Reading an antibody interface with RsbW

Our target is RsbW, a serine/threonine-protein kinase from Streptomyces. The site we are looking at spans a helix and the neighboring beta strands, with a mix of aromatic and charged side chains.

Here is the target: MRNPVLVAHSERVYGQSLTADARCIEWWRQEAADVVRAWGGSRDAVELVRLGVSELLSNVLRHVGDQPRCYLRIVLIGSEVTVQVFDRSVRIPVIGAAPDWDAEDGRGLWMLREMATRFGCERTRRGRGKIVWFSCDLSGGCHAP

And here is our starting antibody Fv: VH: QVQLQESGPGLVKPSETLSLTCTVSGFSLTKYKGHWVRQAPGKGLEWLGVINFAGTTTYNTPFTSRLTISVDTSKNQFSLKLSSVTAADTAVYYCARNTPSSLDHWGQGTLVTVSS VL: EIVLTQSPDFQSVTPKEKVTITCRASQSSDYLVHWYQQKPDQSPKLLIKHATLLESGIPSRFSGSGSGTDFTLTINSLEAEDAATYYCQQYYDSIFTFGQGTKLEIK

All structures and binding effects here are computed, and none has been tested experimentally. Antibody residues are marked VH or VL and numbered sequentially along each chain; unmarked residues belong to the target. We compare each design with the parent, meaning the best design so far.

Design 1. We begin with VL Y31Q/K49N/Y91S. In the parent, VL Y31 has no steady contact, framework residue VL K49 forms a salt bridge with D34, and VL Y91 lies against Q16, with a backbone hydrogen bond. This variant is predicted to be a far weaker binder. It has no reliable placement on the target. Losing the salt bridge may contribute, but we cannot separate the three mutations.

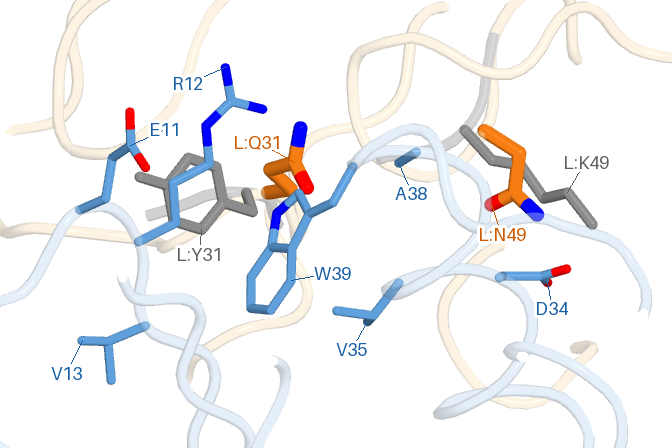
VL Y31Q/K49N is laid onto the parent's pose near V13 and D34, with old side chains gray, new ones orange and target residues blue. Only one of the repeated predictions is pictured each time, with dashes for its possible hydrogen bonds; only those that persist from model to model count as bonds in the text.

Design 2. Next is VH K33I/F53T with VL D93Q. VH K33 rests against W27 and VH F53 against R23, while VL D93 has a backbone hydrogen bond to Q16 and a salt bridge with R69. Predicted affinity is reduced. The binding geometry is uncertain, so we can only suspect the missing ring or charge.

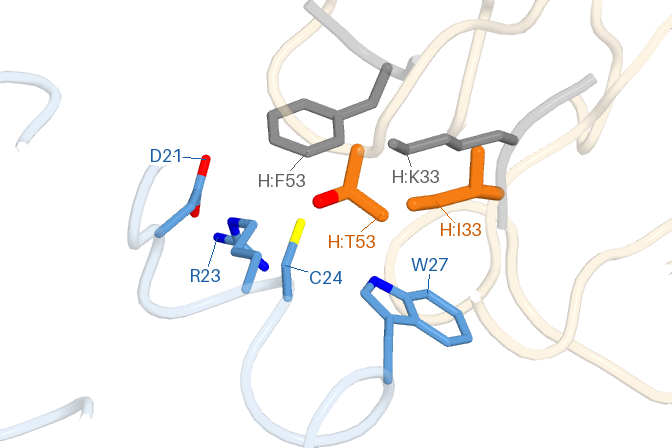
VH F53T/K33I is shown with R23, C24 and W27.

Design 3. Now take VH Y32N/F53R, replacing a CDR-H1 tyrosine that grazes W27 and the CDR-H2 phenylalanine on R23. This form is expected to grip far less tightly. No dependable pose emerges. Two rings are gone, and arginine beside R23 could bring charge repulsion.

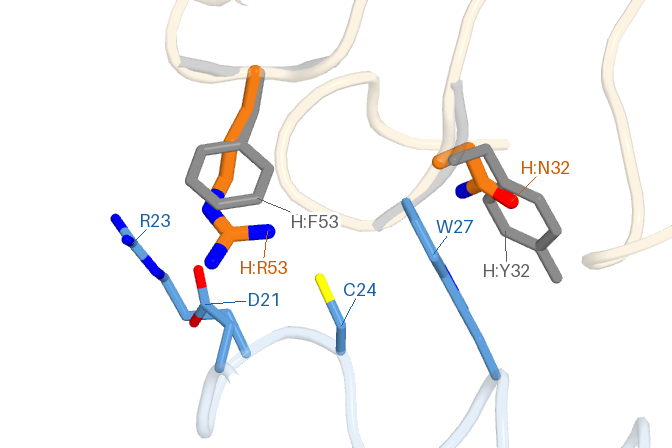
VH F53R/Y32N is laid onto the parent's pose near R23 and W27.

Design 4. VL K49D/Y91R changes the lysine paired with D34 and the tyrosine against Q16. The variant is predicted to bind far more weakly than the parent. Its position is unresolved, though an aspartate facing D34 would plausibly turn attraction into repulsion.

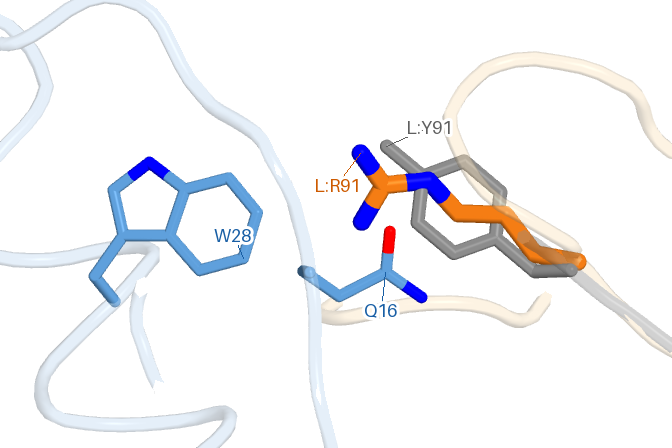
VL Y91R is laid onto the parent's pose beside Q16 and W28.

Design 5. Consider VH K33E/A54S. The lysine lies against W27, and the alanine has no steady partner. Computed affinity improves, and this becomes the parent. VH E33 still meets W27, while VH S54 just brushes R23. Such similar contacts do not explain the gain, and neither mutation can claim it alone.

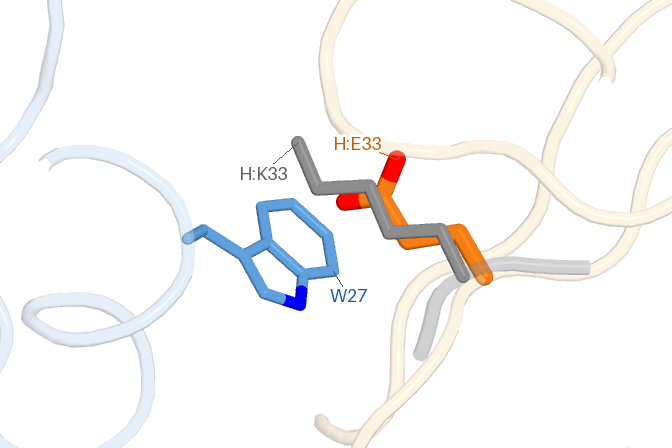
VH K33E is shown beside W27.

Design 6. Here we combine VH K31L with VL T52F/L53Q. VH K31 makes a backbone hydrogen bond to W27. In CDR-L2, VL T52 hydrogen-bonds to the backbone of A38, and VL L53 covers D34, R37 and A38. The modeled grip is much looser. We have no trustworthy pose, but phenylalanine lacks threonine's hydroxyl, and glutamine may fit the helix less well than leucine.

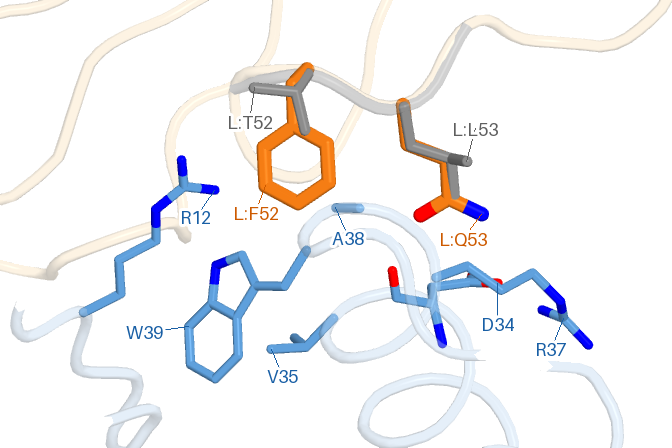
VL L53Q/T52F is laid onto the parent's pose near D34, R37 and A38.

Design 7. Now VH P100M joins VL Y31Q. The CDR-H3 proline nestles against W27, W28 and E31, and in this parent the tyrosine contacts G15. We get a far weaker predicted binder. Its placement is uncertain; perhaps flexible methionine sacrifices a loop shape that proline maintains, though the glutamine could also be responsible.

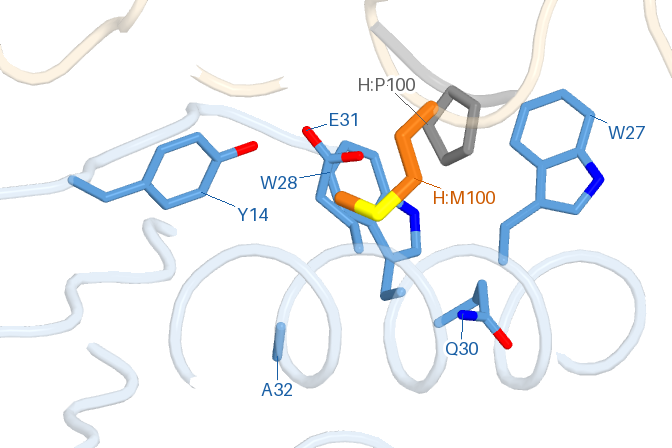
VH P100M is laid onto the parent's pose near W27, W28 and E31.

Design 8. Take VH N98M with VL D30K. VH N98 only skims W27. VL D30, in CDR-L1, lies along V13, Y14 and G15, bonds backbone to backbone with G15, and hydrogen-bonds to Y71. Predicted affinity falls. The methionine settles against W27, but the lysine keeps only V13. The VL Y91 bond to Q16 and the VL D93 bridge to R69 also disappear. Positive charge may be unwelcome so near R73.

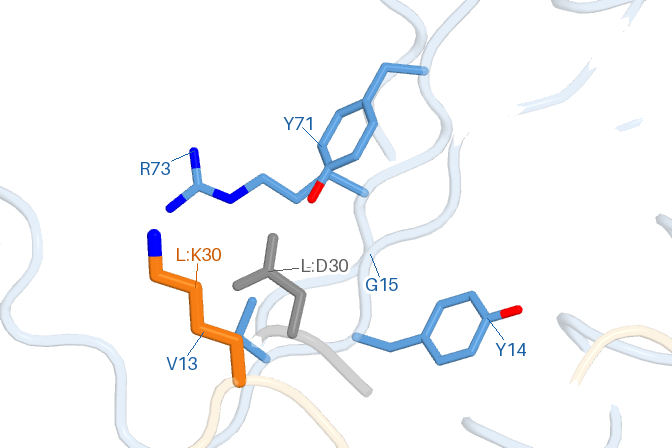
VL D30K is shown with V13, G15, Y71 and R73.

Design 9. VL Y31F/Y92H changes two tyrosines, the first against G15 and the second lightly touching Q16 and S17. This form is predicted to grip more tightly, so we carry both mutations forward. VL F31 now leans on Q16, which VL H92 grazes. The phenyl ring may sit better along the strand, although its effect is not isolated.

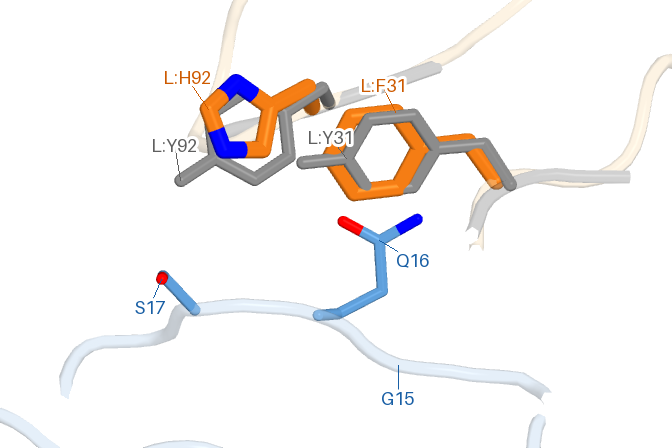
VL Y31F/Y92H is shown with G15, Q16 and S17.

Design 10. Next comes VH F53M/S54W with VL D93E. The phenylalanine contacts R23, C24 and W27, the serine brushes R23, and the aspartate pairs with R69. The variant is computed to be a much weaker binder. Tryptophan reaches T19, D21 and Q67, but methionine retains only C24, glutamate finds no steady partner, and VH K31 loses its bond to W27. The bulky ring may gain its contacts by displacing established ones.

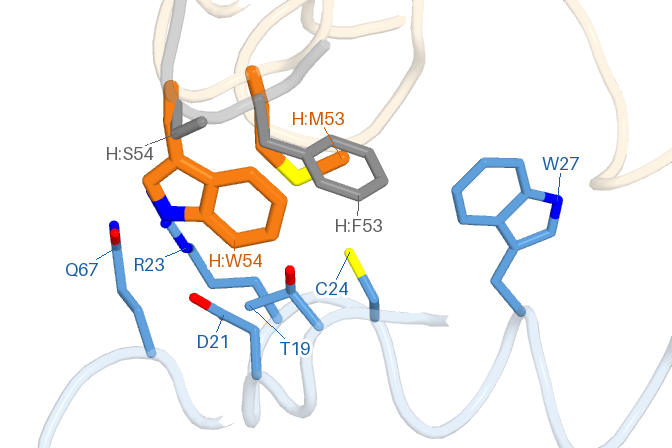
VH S54W/F53M is shown near T19, D21, C24 and Q67, with the parent laid onto the new pose.

Design 11. We pair VH K31N with VL D30N. The lysine has its backbone bond to W27; the aspartate holds V13 through G15, plus Y71. Expected affinity drops sharply. VH N31 scarcely reaches W27, VL N30 keeps only V13, and VL L32 leaves Y14. Backbone bonds can apparently depend on side chains, perhaps through loop positioning.

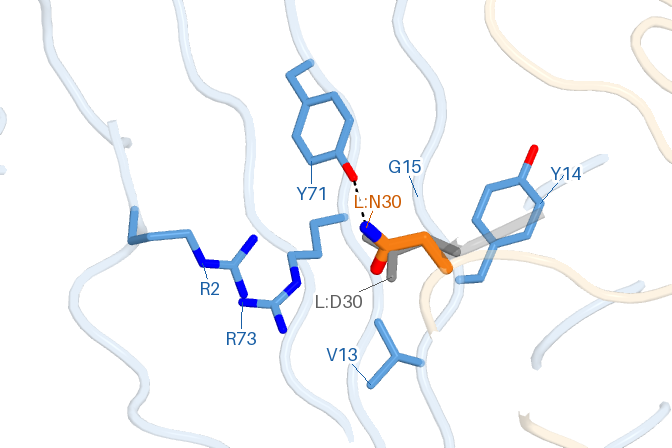
VL D30N is shown with V13, Y14, G15 and Y71.

Design 12. VL D30W/D93S replaces two aspartates, one engaging V13 through G15 and Y71, the other R69. The predicted grip is less tight. Tryptophan keeps the G15 backbone bond and spreads over that strand, Y71 and R73, while serine makes a backbone bond to Q16. Yet the Y71 hydrogen bond and R69 bridge are gone, so broader packing may not repay the lost polar interactions.

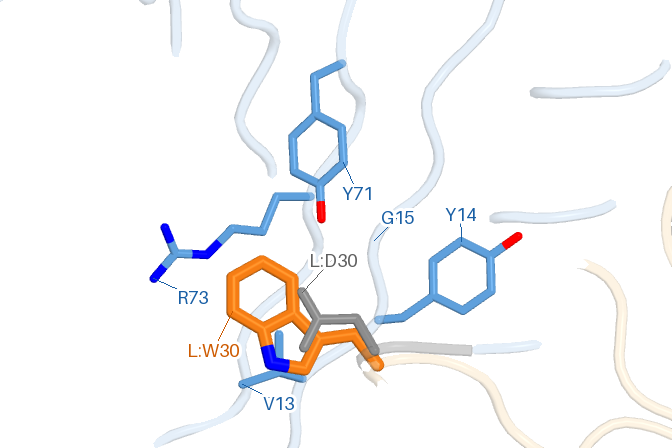
VL D30W is shown with V13, G15, Y71 and R73.

Design 13. Now consider VH S54T with VL T52S/Y91R. The old serine brushes R23, the threonine bonds to the backbone of A38, and the tyrosine engages Q16. This variant is a stronger predicted binder and becomes the parent. VH T54 grazes D21 and R23, and VL S52 preserves the A38 bond. VL R91 keeps the packing and backbone bond at Q16 and reaches W28, although VL D93 loses its R69 bridge. Arginine against tryptophan may offer a cation–pi attraction. Design 4 also contains that arginine, which suggests VL K49D as the trouble there, though the backgrounds differ.

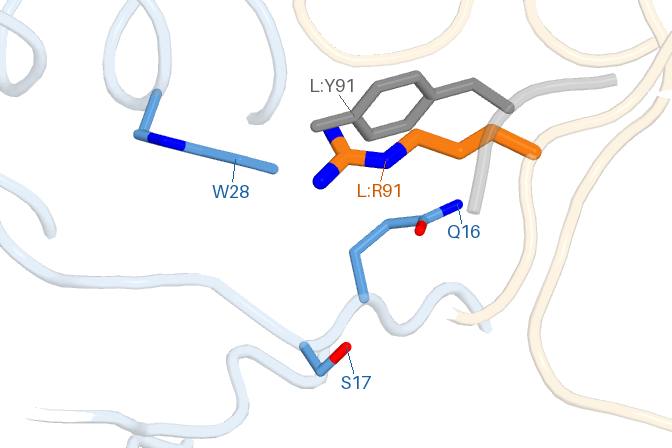
VL Y91R is shown with Q16, S17 and W28.

Design 14. Here is VH F53Q with VL H50L. The phenylalanine now rests on D21 and R23, and the histidine on Y14, E31, D34 and V35. Predicted affinity is essentially unchanged, and we keep the parent. Glutamine contacts C24, while leucine retains Y14, D34 and V35. Neither ring seems indispensable, although opposing effects could be canceling.

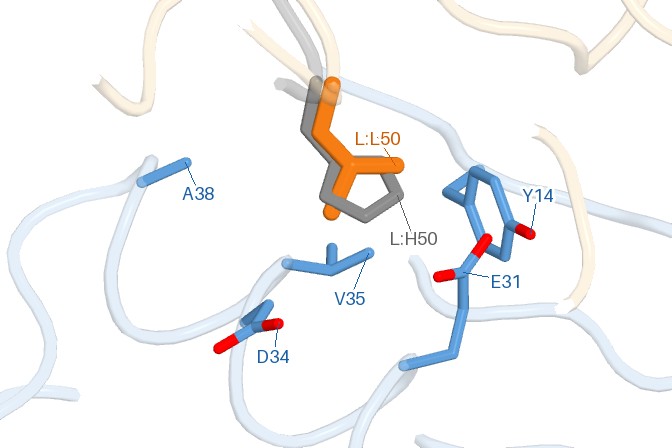
VL H50L is shown with Y14, E31, D34 and V35.

Design 15. Take VH Y32H with VL D30N/R91Y. The parent's tyrosine meets W27, its aspartate bonds to G15 and Y71 and now forms a salt bridge with R73, and its arginine spans Q16 and W28. This form is expected to hold less tightly. Histidine has no steady contact, asparagine keeps both hydrogen bonds but loses the bridge, and VL Y91 retains only packing against Q16. VL F31 gains contact with Q16, while VL L32 and VL H50 leave Y14. Losing the charge pair and these aromatic contacts probably outweighs that gain.

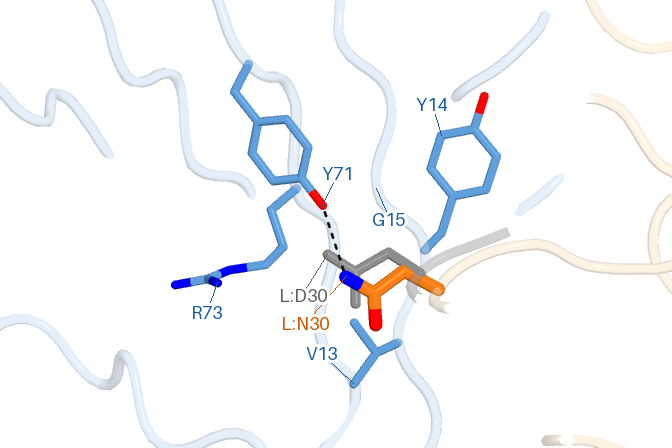
VL D30N is shown with G15, Y71 and R73.

Design 16. VH T56S/P100Y changes a threonine with no steady contact and the proline against W27, W28 and E31. Computed affinity is reduced. Serine remains unengaged, while tyrosine keeps the proline's partners and adds Q16, where VL R91 loses its packing. The larger ring may be competing with its neighbor for space.

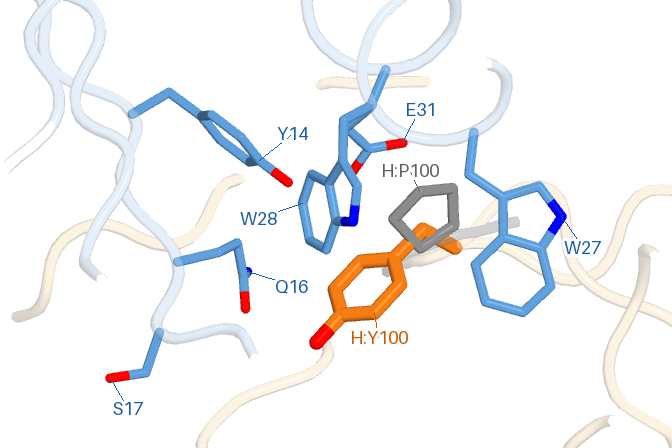
VH P100Y is shown with Q16, W27, W28 and E31.

Our best overall is design 13, predicted to bind far better than the start. Relative to that start, it carries VH K33E/A54T and VL Y31F/T52S/Y91R/Y92H.

Here is its sequence: VH: QVQLQESGPGLVKPSETLSLTCTVSGFSLTKYEGHWVRQAPGKGLEWLGVINFTGTTTYNTPFTSRLTISVDTSKNQFSLKLSSVTAADTAVYYCARNTPSSLDHWGQGTLVTVSS VL: EIVLTQSPDFQSVTPKEKVTITCRASQSSDFLVHWYQQKPDQSPKLLIKHASLLESGIPSRFSGSGSGTDFTLTINSLEAEDAATYYCQQRHDSIFTFGQGTKLEIK

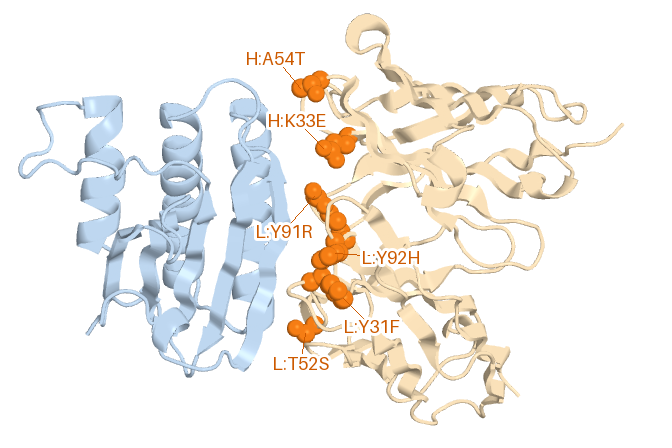
The whole final complex shows the target in pale blue and the binder in pale orange, with side chains that differ from the start as orange spheres.

So what does this target want? Every design changes several residues, so individual preferences remain inferences. Around W27, W28 and E31, the predictions favor compact VH P100, a hydrogen-bonding VH S101, aromatic VH Y32, packing from VH E33 and VH N98, and an intact backbone bond from VH K31. Farther along the helix, they favor positive VL K49 opposite D34, a small hydroxyl side chain at VL 52 for the backbone of A38, and hydrophobic VL L53.

On the strands, they favor acidic VL D30 linking G15, Y71 and R73, an aromatic residue at VL 31, nonpolar VL L32 against Y14, and the long VL R91 reaching from Q16 to W28. VH 53 and VL 50 allow some latitude, and the R69 salt bridge appears expendable. The predictions argue against removing or reversing the charges at VL 30 and VL 49, and against bulky side chains at VH 54, VH 100 and VL 52, even where that bulk adds contacts.